The target is a DinB-like domain-containing protein from Paenibacillus.

Here is its sequence: MNVDKTINEYEQFCKWTATLHRLSDIDWHSQVKEGKASIAEIIAHLRNWDLHLINVVIPSIKKGEGMVFPDFDSFNTKAYGYAKSGISKDQLLQEFSSDRMRLINILREMKTEDVLLEVTANGARDCPNTGTPYSLLYIIHEFSEHDEHHKKQILNFLT

And here is our starting minibinder: RKLSVMAFMGALNQPPVTAEEAKEALAEVRRLIRELEEDPARAEEIAARIREPLRSLAAYFAAGNDFSIFSEEELEELQDLFYDYLV

Computed backbone of the complex, before any changes:
């Protein structure tokens, strides 16, 4: 797993989300499938996860502590509420891009050894699926895969 | 590797889950998805009920239990379900 490549891929997602400014408000607020999040809700929760990395995870690593992630259901519900708060499509997309770029700048300013440092995630040392030790870089890689899943959902809805 | 790491990290404070309970949880998710497809007017209510059995499945895998109780097709289904409803 290459540090620069992983960070660059996480940044590059914003080039695609910028194209979403072209969506109608109807599409923006449409569920991507029955019972699933809207496009607006998807973007809002991706932004909130970036804010969690900025405000909680990275500071904990800098203190020599493990990574802590909240209950995903309650955490995402707050983001969905923000998407329905009356915020415009263009403003939410701008906030997402701005916050993602702030995280990218933080990651690029960190020492490579700190980004690769093996740390716990919610007390676990290794991913049981892959056997890989957790690190900030590993989480960024996993969040990139999460981004790609949601991109596919949105593109499928729009076609 | 087929399953979302984010789903595993989201399985905080879940009790231990046996292989039998994990299989029952997938059966329950499949039943709820059929119910959702048959009654789209209740889609949000039914989708909310899918999350608990999915969290049990995430807890089963997060504990490092045997993934082979599920077929490759079922693991792909679970990956999509975790991304769709849990993370």
């Amino acid at each position: 797993m290459n540090v620069d490549k992983t960070i660059n891929e996480y940044e590059q997602f914003c080039k695609w989300t910028a194209t979403l400014h072209r969506l109608s408000d109807i599409d923006w607020h449409s569920q991507v499938k029955e019972g699933k999040a809207s496009i607006a809700e998807i973007i809002a929760h991706l932004r909130n996860w970036d804010l969690h990395l900025i405000n909680v995870v990275i500071p904990s690593i800098k203190k020599g502590e493990g990574m802590v992630f909240p209950d995903f259901d309650s955490f995402n519900t707050k983001a969905y509420g923000y998407a329905k708060s009356g915020i415009s499509k263009d403003q939410l997309l701008q906030e997402f891009s701005s916050d993602r770029m702030r995280l990218i700048n933080i990651l690029r300013e960190m020492k490579t050894e700190d980004v690769l440092l093996e740390v716990t995630a919610n007390g676990a040392r290794d991913c049981p699926n892959t056997g890989t030790p957790y690190s900030l870089l590993y989480i960024i890689h996993e969040f990139s895969e999460h981004d790609e899943h949601h991109k596919k959902q949105i593109l499928n809805f729009l076609t | 590797r087929k399953l979302s790491v984010m789903a595993f990290m989201g399985a905080l404070n879940q009790p231990p889950v046996t292989a039998e309970e994990a299989k029952e949880a997938l059966a329950e998710v499949r039943r709820l998805i059929r119910e959702l497809e048959e009654d789209p007017a209740r889609a949000e209510e039914i989708a909310a009920r899918i999350r608990e059995p999915l969290r049990s499945l995430a807890a089963y895998f997060a504990a490092g239990n045997d993934f082979s109780i599920f077929s490759e097709e079922e693991l792909e289904e679970l990956q999509d379900l975790f991304y769709d409803y849990l993370v």

Every structure and effect we discuss is a computational prediction, and none has been confirmed by experiment.

We begin with the binder substitution L86V, which is predicted to be affinity-neutral. The leucine, in the binder's fourth helix, only grazes target F72 and N76. The valine makes a backbone hydrogen bond to N76, but packing against target P128 and A121 slips elsewhere. The starting design remains the running best.

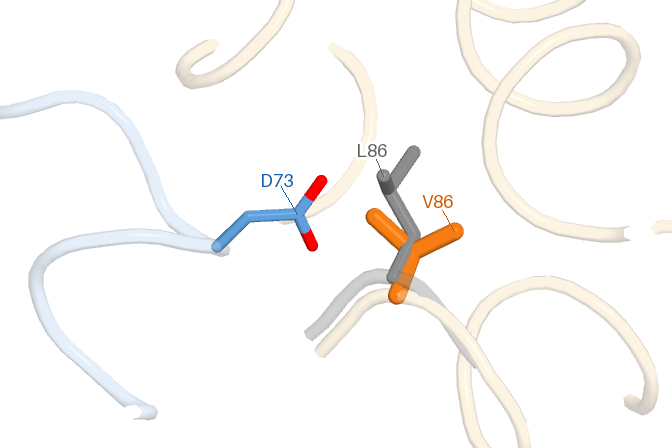
L86V is shown with target D73, with the old side chain in gray, the new one in orange and the target in blue. Each close-up shows one of several predicted models, with close polar atoms joined by dashes; the text goes by what most predictions agree on, which may be fewer bonds.

For predicted binding, our next step, A47E, is inconsequential. Alanine in the third helix rests against target G35, whereas glutamate merely brushes G35 and K36. An opposite charge is nearby, yet no salt bridge forms, and we keep alanine.

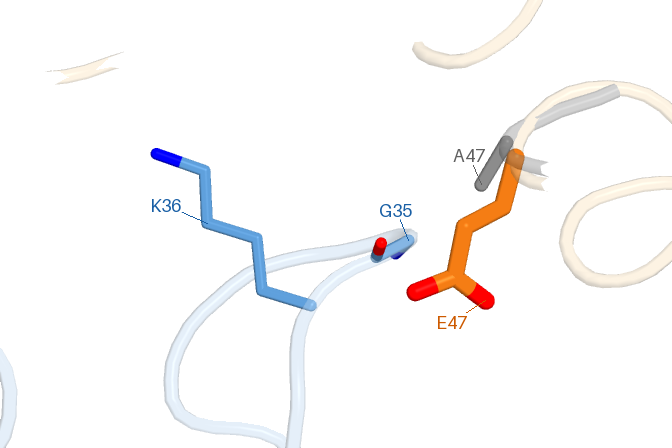
Here is A47E beside target G35 and K36.

In the modelled complex, G64P is an affinity-neutral change. Proline restricts a backbone far more than glycine does, but either residue in this binder loop just skims target P128. A few contacts elsewhere drop away, and glycine stays.

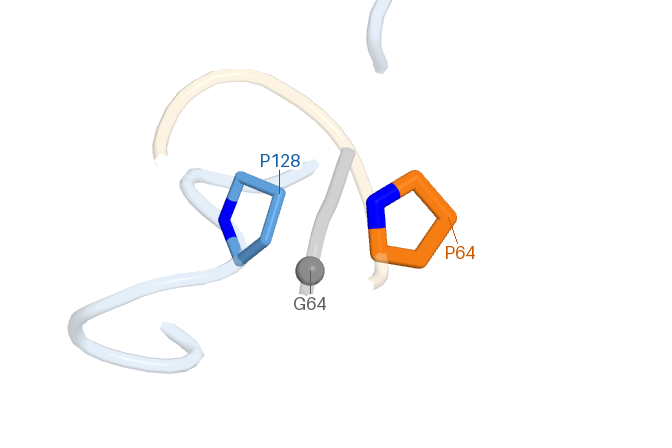
G64P appears with target P128.

Now take A62L, which the prediction classes as affinity-neutral. This third-helix position hardly reaches target P128, even with the longer leucine. The added bulk seems to find nothing to fill, so we leave it behind.

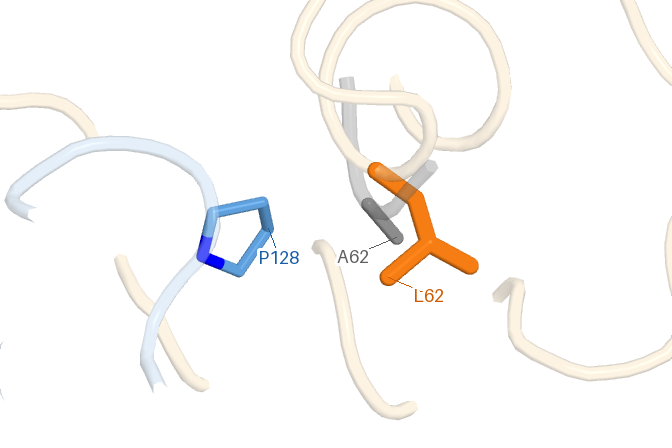
A62L is drawn near target P128.

For binding to the target, L3I is expected to make little difference. Both residues in this binder loop make a backbone hydrogen bond to target N129. Isoleucine also leans against that asparagine, but the running best is unchanged.

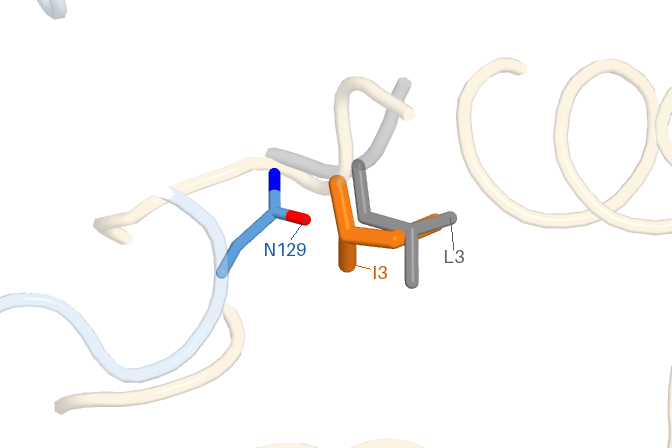
We see L3I alongside target N129.

In complex with the target, the G10A variant has enhanced predicted affinity. Glycine in the binder's first helix has only glancing contact with target D71 and F72. Alanine's methyl group settles against F72, and binder M9 joins it there, while losing its contacts with target N122 and I139. The new packing on the aromatic ring probably helps, as may alanine's preference for helices. We carry G10A forward in the new running best.

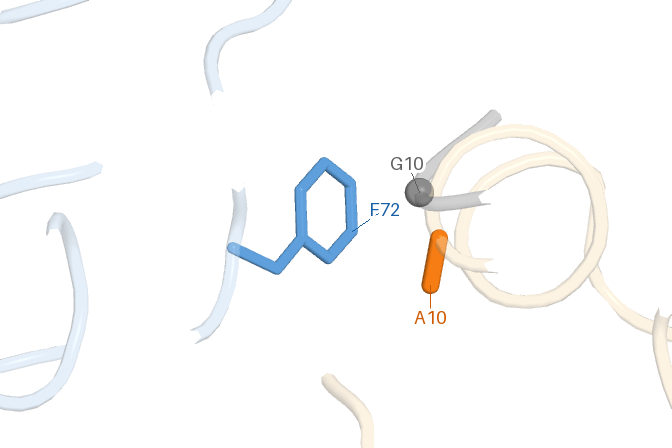
G10A is shown with target F72.

Next comes R1E, classed as affinity-reducing in the prediction. Arginine at the binder's N-terminus lightly meets target N129, and glutamate has no lasting contact at all. Reversing the charge may be unwelcome at a site containing target E142 and E145, though the contacts themselves don't explain the loss. We keep arginine.

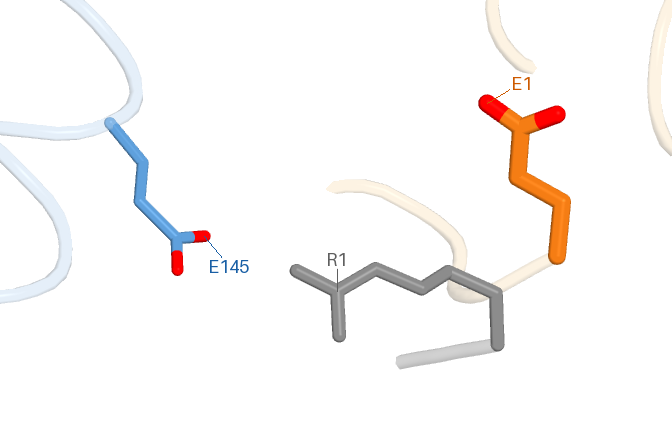
Here is R1E with target E145.

For computed binding, Y83I is inconsequential. Tyrosine in the fourth helix lies against target H146 and H149; isoleucine covers both and reaches H150, while a salt bridge between binder R55 and target D73 disappears. The aromatic ring seems dispensable, but with no advantage to the swap, tyrosine stays.

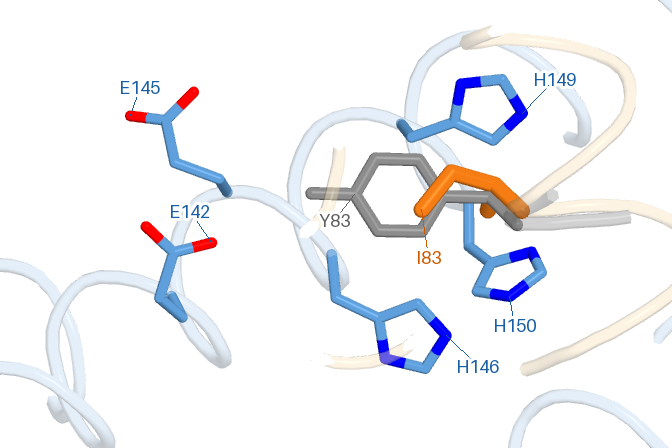
Y83I appears among target E142, E145, H146, H149 and H150.

In the modelled complex, F61E is a strongly affinity-reducing change. This third-helix phenylalanine scarcely meets target P128. Glutamate contacts target N129, but binder F67 loses its hold there, and binder K2 loses its salt bridges to target E142 and E145. Perhaps the ring supports the binder's own structure and so positions other residues. We retain it.

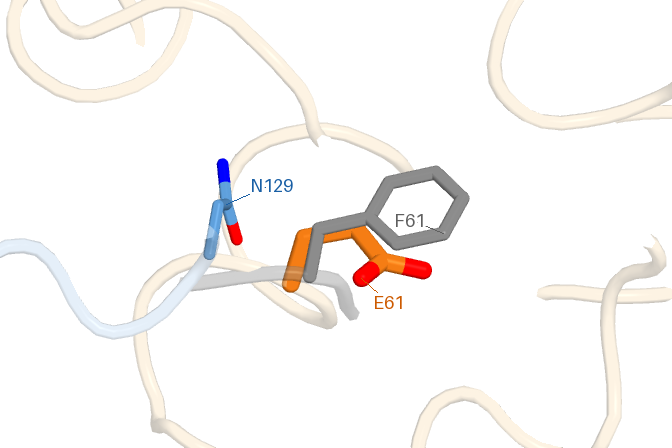
F61E is drawn beside target N129.

Our next step is M6Q, and its predicted class is sharply affinity-reducing. Methionine in the first helix nestles among target W49, F72 and F143, an aromatic patch that suits a flexible, nonpolar chain. With glutamine, the binder cannot be placed reliably, so we have no new contacts to read. The cost of burying a polar amide is a plausible cause, and methionine stays.

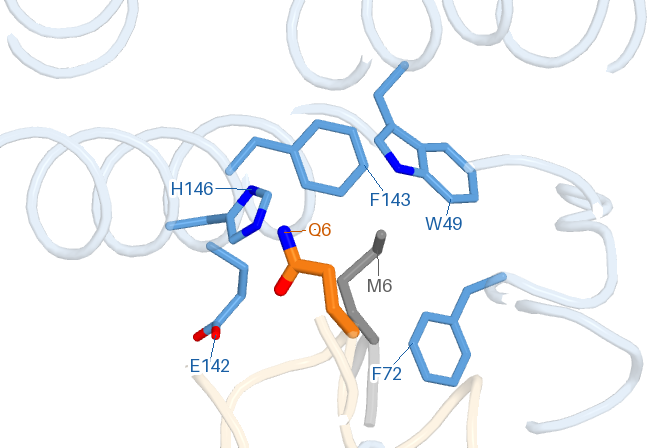
We see M6Q with target W49, F72, E142, F143 and H146.

For binding to the target, L36R is predicted to be very harmful. Leucine in the second helix sits against target E34. You might expect arginine to pair with that glutamate, but its positive charge ends up close to target K36. Repulsion likely adds to the cost of the lost packing, and the running best stands.

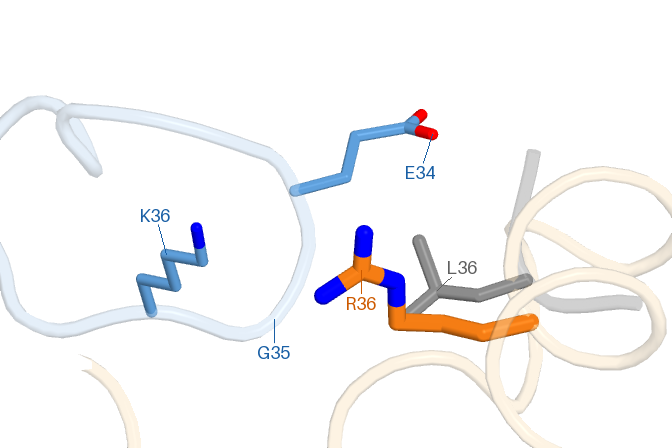
L36R is shown near target E34, G35 and K36.

For the binder on its target, V5S is computed to be an affinity-enhancing change. Valine in the first helix presses against target Y134, Y138 and E142, with a backbone hydrogen bond to E142. Serine keeps that bond and the Y134 contact, trades the other packing for target C127, and adds a side-chain hydrogen bond to E142. A small hydroxyl plausibly suits this carboxylate better than a methyl group does. V5S joins G10A in the running best.

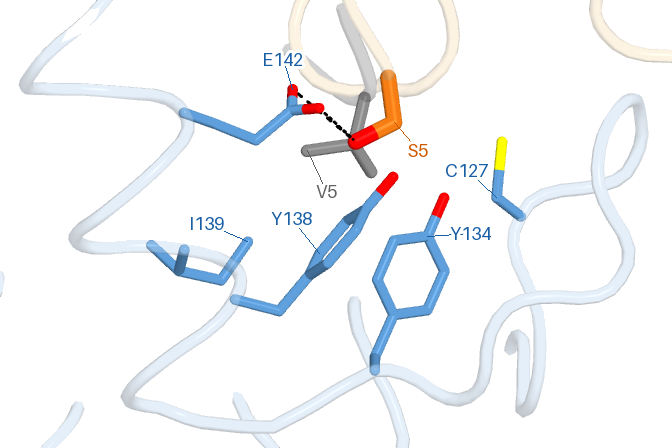
V5S appears with target C127, Y134, Y138, I139 and E142.

Consider D84T, which the prediction classes as strongly affinity-reducing. Aspartate in the fourth helix forms a salt bridge with target K36 and hydrogen bonds with target H149 and Q153. Threonine still touches K36 and bonds to Q153, but loses the salt bridge and the H149 bond. Those losses probably account for the drop, so we keep aspartate.

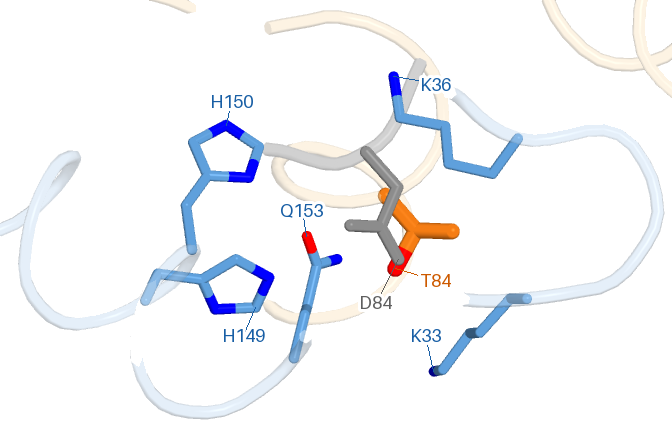
Here is D84T among target K33, K36, H149, H150 and Q153.

For predicted binding, L36E is harmful. Leucine's packing against target E34 dwindles to a faint contact, now between acidic side chains. Since both charges fare worse here, the position appears to prefer a nonpolar residue, and leucine stays.

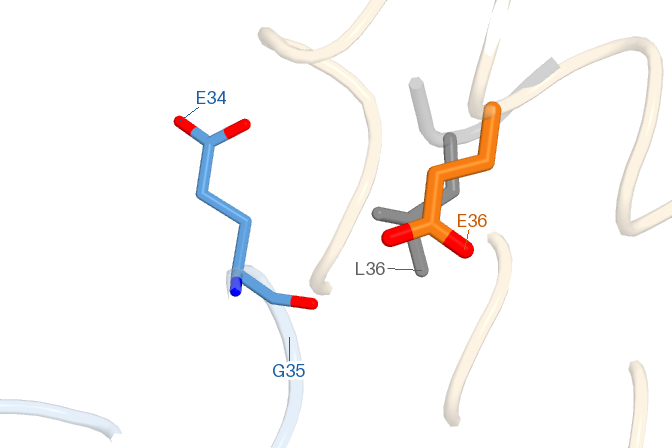
L36E is drawn with target E34 and G35.

In the modelled complex, M9N reduces affinity by a large margin. Methionine in the first helix fits against target F69, F72 and A121. Asparagine keeps the phenylalanines but loses A121, and binder M6 slips off target F69. A short polar side chain seems poorly matched to this greasy surface, so we set it aside.

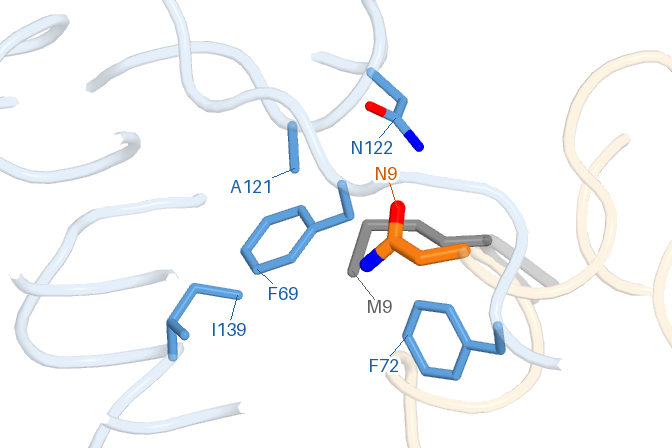
We see M9N with target F69, F72, A121, N122 and I139.

Now for F61T, whose computed class is strongly affinity-reducing. Phenylalanine's slight touch on target P128 gives way to no stable contact, and the binder's first helix loses some packing against target F69, A121 and N129. Threonine is uncharged, so charge alone cannot explain both results at this position. A structural role for the ring would fit both, and we keep it.

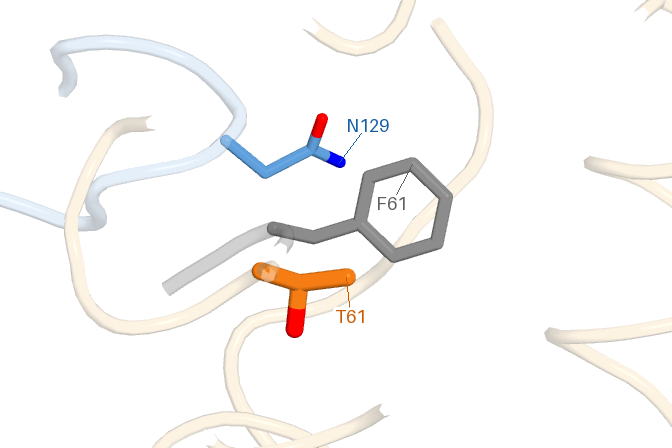
F61T is shown with target N129.

For binding to the target, D84Q is expected to be very harmful. Glutamine stays against target K36, but has neither aspartate's salt bridge nor its hydrogen bonds to target H149 and Q153. Together with the threonine result, this suggests that polarity is not enough and the negative charge matters. The running best is unchanged.

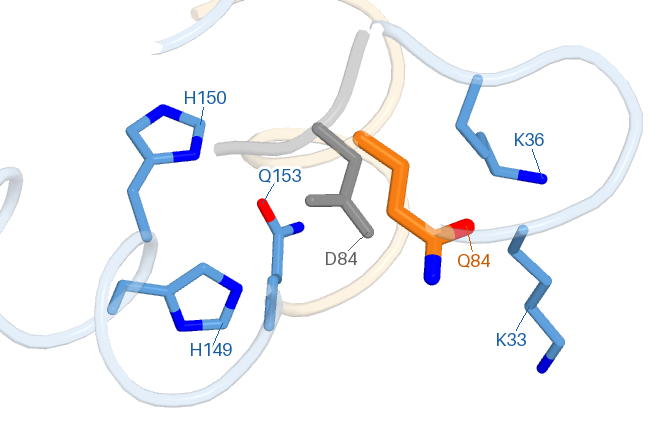
D84Q appears among target K33, K36, H149, H150 and Q153.

In complex with the target, M9I is predicted to be a strongly affinity-enhancing change. Isoleucine preserves methionine's contacts with target F69, F72 and A121, and extends to N122 and Y134. Nearby, binder S5 leaves target C127, settles against Y138 and E142, and gains a hydrogen bond to Y138. The branched, nonpolar chain seems to fill this pocket better than either methionine or asparagine, and we carry it forward.

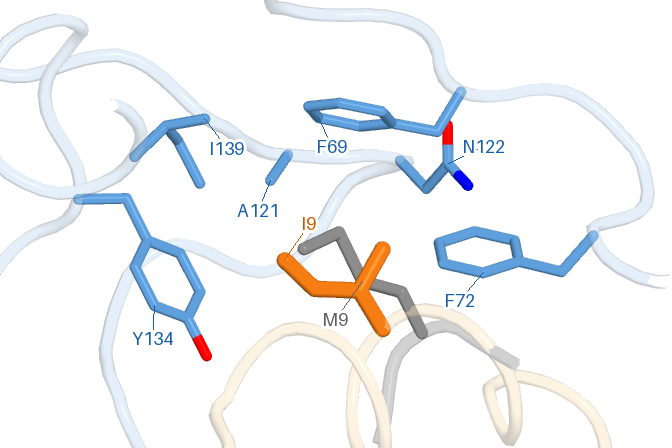
Here is M9I with target F69, F72, A121, N122, Y134 and I139.

That gives us the overall best design, which combines V5S, M9I and G10A. It is predicted to bind far better than the start, and its interface is modelled with confidence.

Its sequence is: RKLSSMAFIAALNQPPVTAEEAKEALAEVRRLIRELEEDPARAEEIAARIREPLRSLAAYFAAGNDFSIFSEEELEELQDLFYDYLV

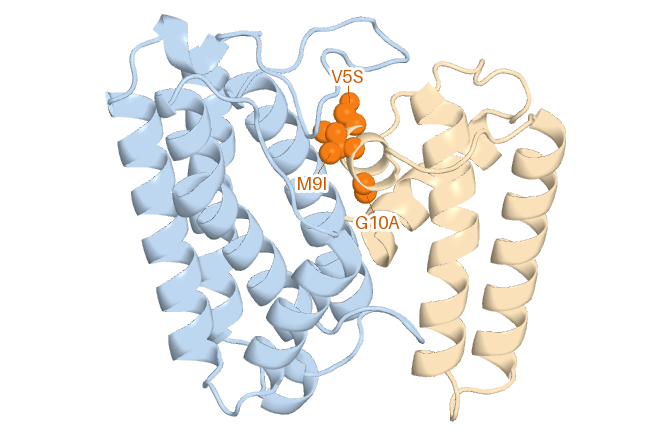
The whole final complex shows the target in pale blue and the binder in pale orange, with the side chains changed by V5S, M9I and G10A as orange spheres.

So what does this target want from a binder? The predictions favor a closely fitted first helix, where all our gains arise. That means methionine at position 6 and a branched hydrophobic residue at 9, against the aromatic surface around target F69 and F72. Beside them, they favor alanine at 10 to meet F72, and a small hydroxyl at 5 to bond with target E142 and Y138.

On the binder's fourth helix, they favor aspartate at 84, facing target K36, H149 and Q153. They also favor keeping leucine at 36 and phenylalanine at 61, even though that ring has so little direct contact with the target. Binder positions 3, 47, 62, 64, 83 and 86 each tolerate the substitution tried, without clear benefit.

To preserve predicted affinity, avoid polar amides at 6 and 9, either charge at 36, a smaller polar residue at 61, a charge reversal at 1, and the loss of the carboxylate at 84.